# Exploring a nanobody interface with a DUF3310 domain-containing protein

The target, a DUF3310 domain-containing protein: MPQPKVDMVNHPPHYSNPNKKLETIDKIEDSVQFAPDPILGGLQWQVLKYLDRIWLKGNPKQDAEKALWYLKRLIAKLD

The starting binder, a 120-residue nanobody: QVQLQESGGGLVQPGGSLRLSCAASGLIFGFNFMSWYRQAPGKERELVATTTSSRGTTQYADSVKGRFTISRDNAKNTVSLQMNSLKPEDTAVYYCNLVLIGDEDIDEYWGQGTQVTVSS

Backbone model:
Amino acid sequence: MPQPKVDMVNHPPHYSNPNKKLETIDKIEDSVQFAPDPILGGLQWQVLKYLDRIWLKGNPKQDAEKALWYLKRLIAKLD
Amino acid sequence: QVQLQESGGGLVQPGGSLRLSCAASGLIFGFNFMSWYRQAPGKERELVATTTSSRGTTQYADSVKGRFTISRDNAKNTVSLQMNSLKPEDTAVYYCNLVLIGDEDIDEYWGQGTQVTVSS
């Protein structure tokens, strides 16, 4: 049932959102919810996740390659 | 391990209604889709309706739009399909499906299916 709960903190309207993780997860969910097929949505999710974190984990080429792997799978299912 | 159990199938006349239900057992973490698929004899399994765990956004096959409604109860891990204005071409085995988005994987689970027969 529950997704892993993103650490929620109070966000006054005028501050930049210091909890980038929360906004990222919400954006990914917002994007994939319209997928016409759950597997396509899951593949899209993984692509978006690796691109969103690409500058955060210290190995941007590896994360780009992971995103590419899922994108190739997504393309194959669209054919 | 997640297990899915469908119920509510049966025989109905054209124009009639049925409500399918699917209960998921086991621990479900993370974003997921719960969906209904159907497979008529000699045909490929097709997606009928799907809904998301967070916002409950729904998508429907064109052939069922306006007649079928998917809904879910996240507290009970249950998804339902209300089928109205049933037609003979809706005859199929209906399957419950869960797609669970993990950290580096995508897990898919299927129920055993429930028969829906719309006699003309």

The site is mostly helical. On the target, acidic D26, E29 and D30 lead into a largely nonpolar patch formed by V32, P38, I39, G41, G42, L43 and W45. Beyond it lie Q46, K49, Y50, K66 and Y70. The nanobody's CDR2 faces the acidic end, CDR1 meets the nonpolar patch, and CDR3 runs from that patch to the lysines and tyrosines.

All structures and outcomes here come from computer predictions, with nothing measured in the laboratory. Numbering is sequential along each chain, not an antibody scheme. Each candidate mutates the best design so far and is compared with it.

## F to W at position 33

What does a larger aromatic ring do in CDR1?

Result: The modelled interface improves. Tryptophan keeps phenylalanine's contacts with target V32, P38 and G41 and also reaches G42. Glycines leave the helix surface exposed, so a broad ring probably covers it better. W33 is carried forward.

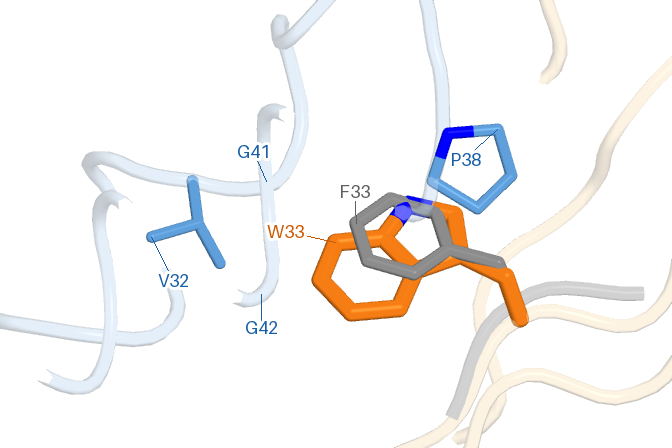
F to W at position 33 beside target V32, P38, G41 and G42, with the old side chain gray, the new one orange and target residues blue. These views use one predicted model apiece and draw its polar contacts as dashes; the description keeps to bonds found in a majority of the models.

## I to V at position 101

What happens when this CDR3 side chain loses a carbon?

Result: The modelled interface holds steady. Isoleucine rests against target G42 and W45, while valine retains only W45, suggesting that this G42 contact is dispensable. I101 stays.

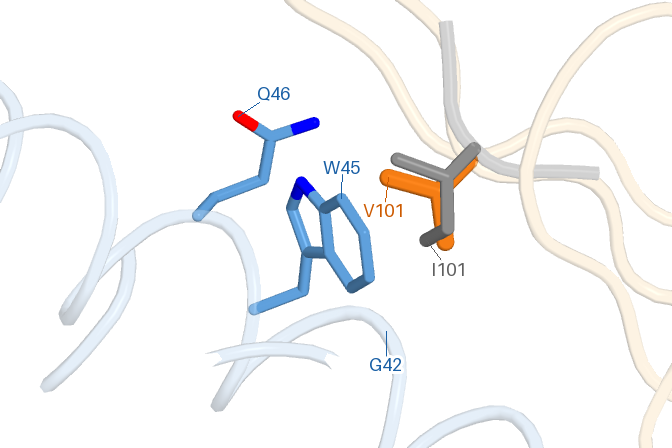
I to V at position 101, with target G42, W45 and Q46.

## G to L at position 102

How does leucine fare in place of a CDR3 glycine?

Result: The mutation is predicted to be tolerated, without benefit. Both residues hydrogen-bond to target Q46 through the backbone, and the leucine side chain finds no partner. G102 stays.

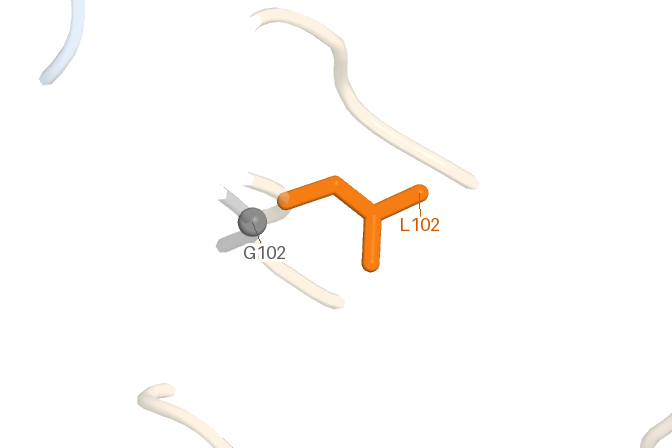
G to L at position 102, with no target residue near enough to draw.

## T to Y at position 57, E to D at position 104

What comes of an aromatic in CDR2 and a shorter acid in CDR3?

Result: The pair is predicted to be advantageous. Threonine hydrogen-bonded to target Q33; tyrosine lies against E29 and Q33 and hydrogen-bonds to D30. Binder D104 keeps the backbone bond to target Y70 and makes a hydrogen bond to Y50. Either mutation could be responsible, and both are carried forward.

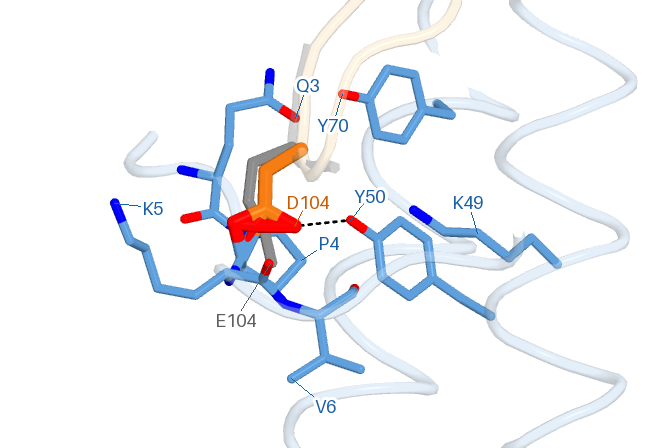
E to D at position 104, old binder overlaid on the new pose, with target residues including K49, Y50 and Y70.

## S to T at position 54

Does an extra methyl group matter here in CDR2?

Result: The modelled interface is essentially unchanged. Serine and threonine both only graze target E29, so the methyl seems to have little to do. S54 stays.

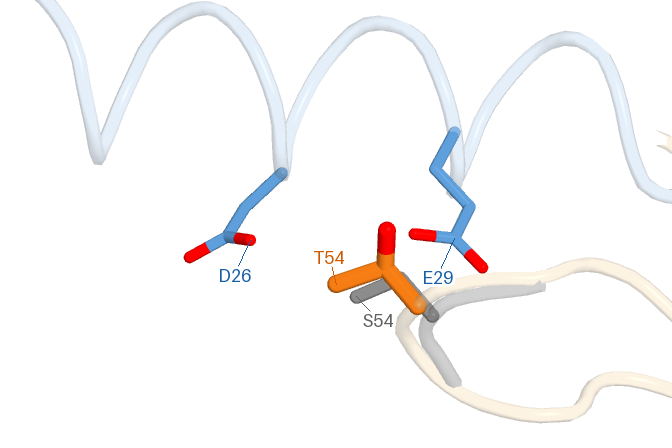
S to T at position 54, with target D26 and E29.

## R to F at position 55, G to D at position 56

How does CDR2 respond to losing a positive charge and gaining a negative one?

Result: The modelled interface deteriorates sharply. Arginine formed salt bridges with target D26 and D30, whereas phenylalanine merely leans on E29, D30 and Q33. Binder D56 finds no stable partner, and Y57 loses its hydrogen bond to target D30. Poorer charge matching is a likely cause, though the mutations cannot be separated. Neither is kept.

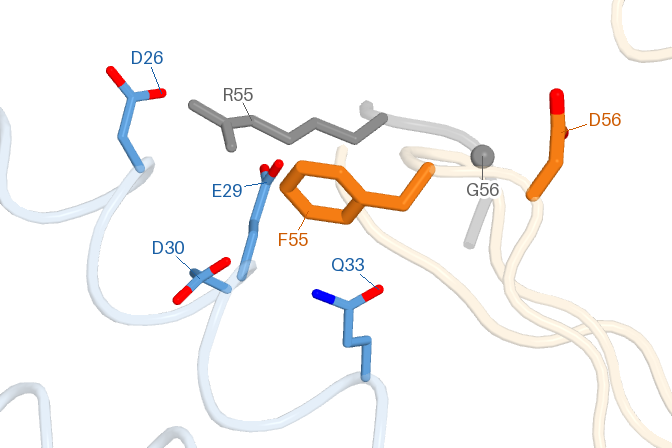
R to F at position 55 and G to D at position 56, with target D26, E29, D30 and Q33.

## Y to Q at position 57, V to W at position 99

What if CDR2 gives up a ring while CDR3 acquires one?

Result: The combination is predicted to be severely damaging. Previously, tyrosine met target E29, D30 and Q33, and valine sat against P38 and I39. The candidate has no reliable pose, so its contacts cannot be read or either mutation blamed. Both are dropped.

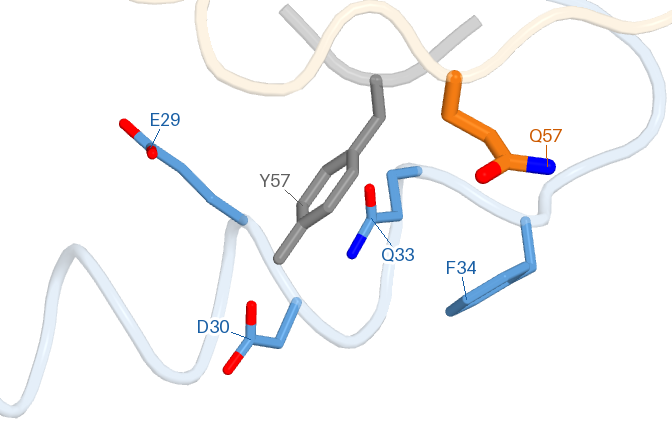
Y to Q at position 57, with target E29, D30, Q33 and F34.

## S to A at position 35, S to K at position 54

What follows from replacing a serine in each of CDR1 and CDR2?

Result: The modelled interface stays about level. Alanine, like serine, only brushes target P38. Lysine trades a glancing contact with target E29 for a salt bridge with D26, but a new charge pair evidently need not bring a net gain. Both serines stay.

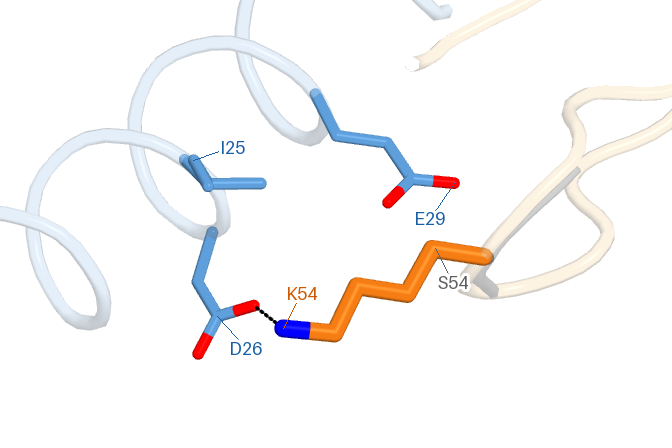
S to K at position 54, with target I25, D26 and E29.

## W to I at position 33, D to E at position 104

How does a branched side chain in CDR1 combine with a longer acid in CDR3?

Result: The modelled interface deteriorates greatly. Tryptophan covered the patch around target G41 and G42, and aspartate bonded to Y50 and Y70. No dependable pose emerges to show what replaces those contacts. Both mutations are discarded.

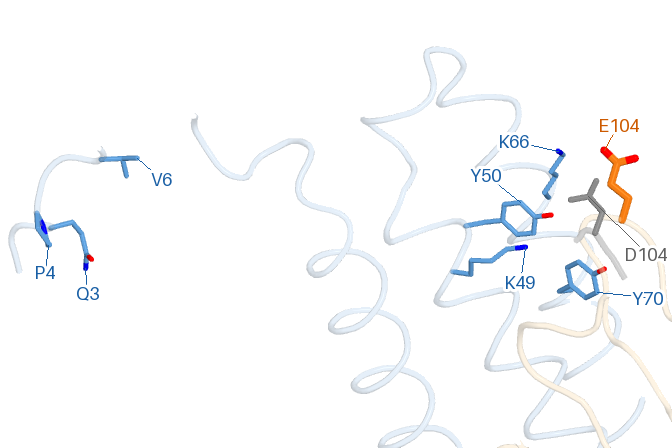
D to E at position 104, with target residues including K49, Y50, K66 and Y70.

## Y to D at position 57, I to V at position 106

What do an acid in CDR2 and a smaller hydrophobic residue in CDR3 bring?

Result: Together they are predicted to be damaging. Aspartate gives up tyrosine's contacts and puts a negative charge near target E29. Valine keeps target G42 and L43 but loses Q46 and Y70. Repulsion and thinner packing could each contribute, and neither mutation is retained.

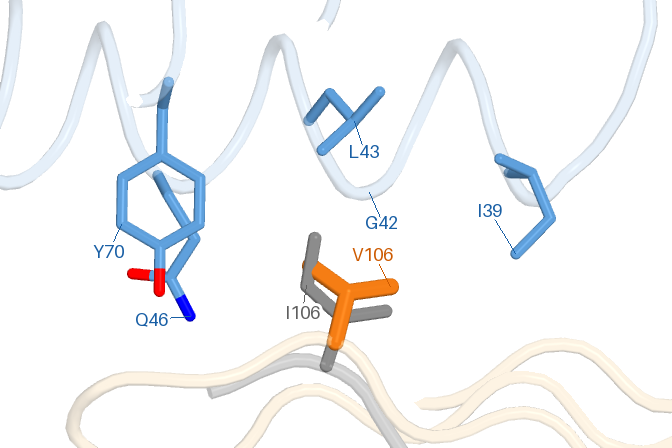
I to V at position 106, with target I39, G42, L43, Q46 and Y70.

## W to I at position 33

What does this mutation do alone?

Result: The modelled interface deteriorates steeply. Isoleucine touches only target P38, losing V32, G41 and G42. The order of tryptophan, then phenylalanine, then isoleucine suggests that this patch favors a broad, flat side chain. This mutation could also account for the earlier loss when it was paired with glutamate at 104. W33 stays.

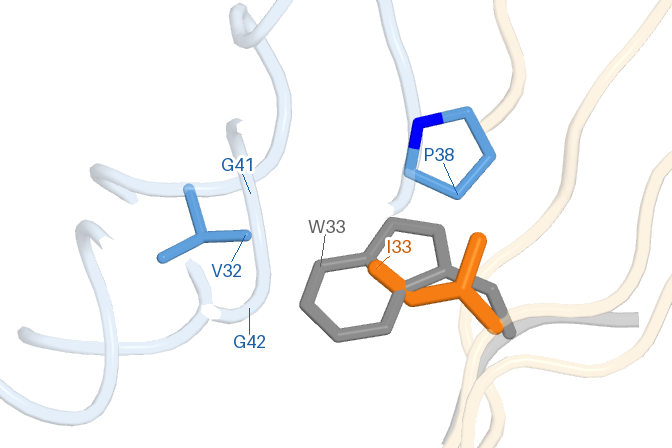
W to I at position 33, with target V32, P38, G41 and G42.

## D to Y at position 103

How does tyrosine compare with aspartate in the middle of CDR3?

Result: The mutation is predicted to be damaging. Tyrosine preserves the backbone bond to target K49 and adds hydrogen bonds to H14 and R53, so the contacts do not explain the decline. Losing a negative charge near basic residues is one possibility. D103 stays.

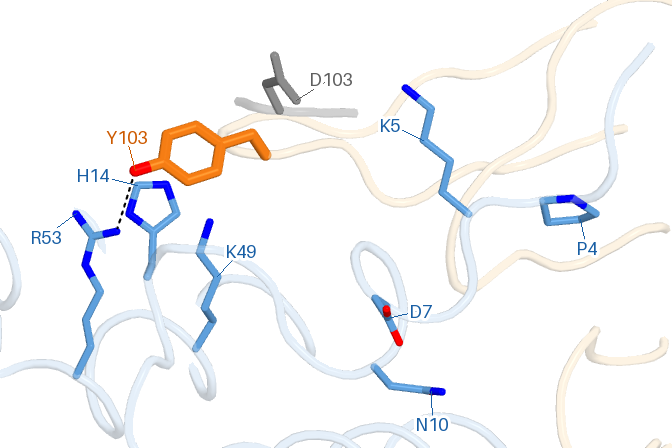
D to Y at position 103, with target residues including H14, K49 and R53.

## T to V at position 52, S to D at position 54

What happens when two CDR2 hydroxyls give way to a methyl and a carboxylate?

Result: The modelled interface deteriorates. Valine touches target Q33 but cannot make threonine's hydrogen bond to E29, and aspartate brings a like charge close to that same glutamate. Binder Y57 also loses its bond to target D30. Either mutation may be at fault, and both are dropped.

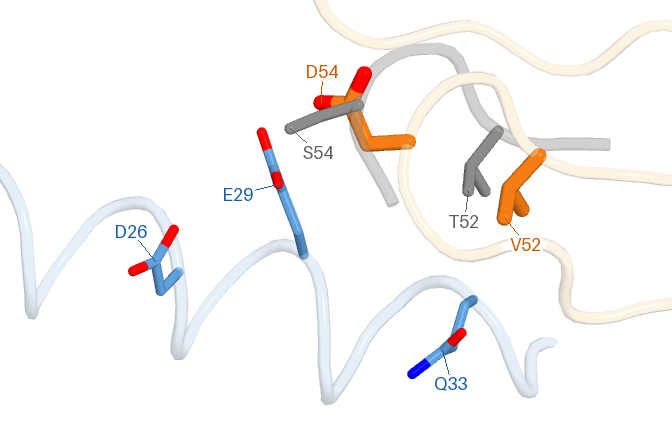
T to V at position 52 and S to D at position 54, with target D26, E29 and Q33.

## R to K at position 55

Does the kind of positive side chain matter?

Result: The modelled interface improves. Lysine keeps arginine's packing against target D26 and E29, its backbone bond to E29 and its salt bridge with D30, but not the bridge with D26. The contacts offer no clear reason for the gain. K55 is carried forward.

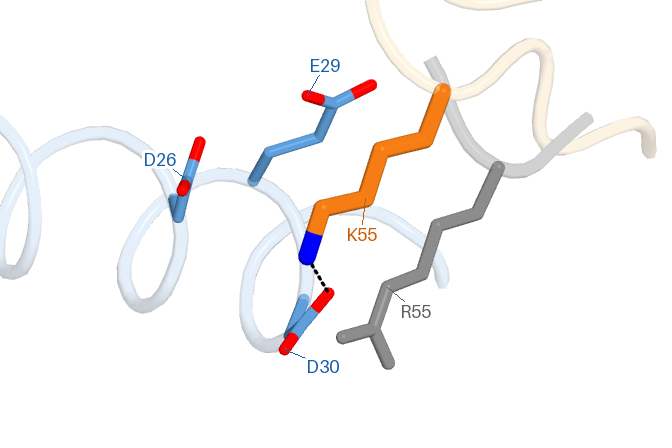
R to K at position 55, with target D26, E29 and D30.

## V to R at position 99

How does a long, charged residue fare near the start of CDR3?

Result: The mutation is predicted to be highly damaging. Arginine still meets target P38 and I39 and adds a hydrogen bond to the P38 backbone, while binder E108 loses contact with target I39. Bulk and charge probably suit this nonpolar spot poorly. V99 stays.

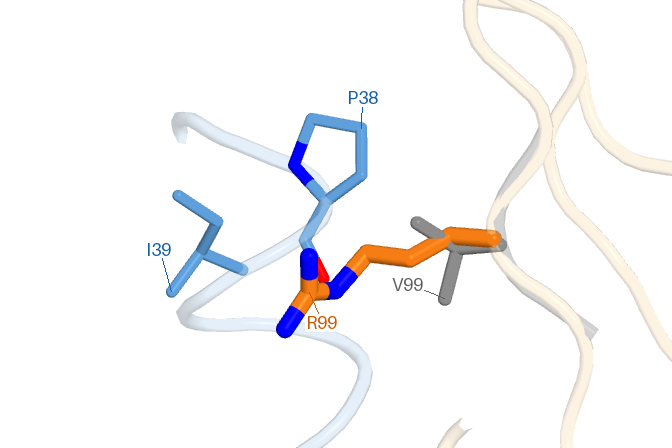
V to R at position 99, old binder overlaid on the new pose, with target P38 and I39.

## D to T at position 104

What changes with a neutral polar residue here?

Result: The modelled interface deteriorates. Threonine retains the backbone bond to target Y70 but loses aspartate's hydrogen bond to Y50 and the salt bridge it makes with K66 in the best design so far. The carboxylate appears to matter, and D104 stays.

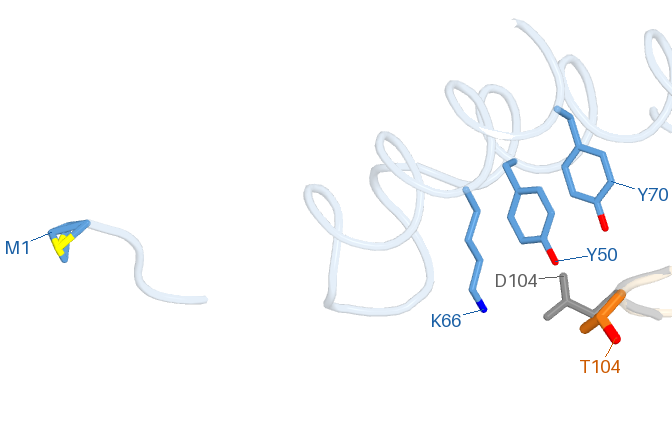
D to T at position 104, with target M1, Y50, K66 and Y70.

## The final design

The best design overall carries W33, K55, Y57 and D104. Its interface is confidently modelled and predicted to be far better than the starting one.

Final sequence: QVQLQESGGGLVQPGGSLRLSCAASGLIFGFNWMSWYRQAPGKERELVATTTSSKGYTQYADSVKGRFTISRDNAKNTVSLQMNSLKPEDTAVYYCNLVLIGDDDIDEYWGQGTQVTVSS

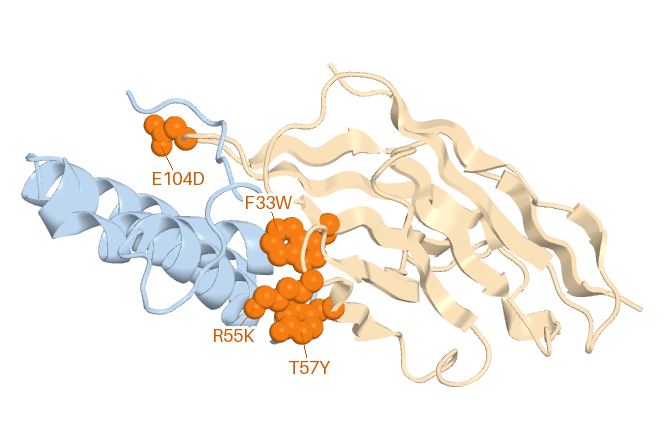
The whole final complex, with the target pale blue, the binder pale orange and the mutated side chains as orange spheres.

## What this target wants

Over the target's nonpolar patch, the predictions favor a broad aromatic at binder position 33, ideally tryptophan, and a compact hydrophobic residue at 99. Isoleucine at 33 and arginine at 99 are each costly.

Against target D26, E29 and D30, they favor a positive residue at binder position 55, with lysine ahead of arginine. T52 and Y57 supply hydrogen bonds there, though neither was varied alone. Every candidate that adds an acid to CDR2 fares worse, always alongside another mutation.

Near target K49, Y50 and K66, the preference is for acids: aspartate beats tyrosine at binder position 103 and threonine at 104. The CDR3 backbone bonds to target Q46, K49 and Y70, with binder I106 packing alongside.

Binder positions 35, 54, 101 and 102 accept some substitutions without gain. Overall, the predictions favor matching shape and charge to each part of the site over simply adding contacts.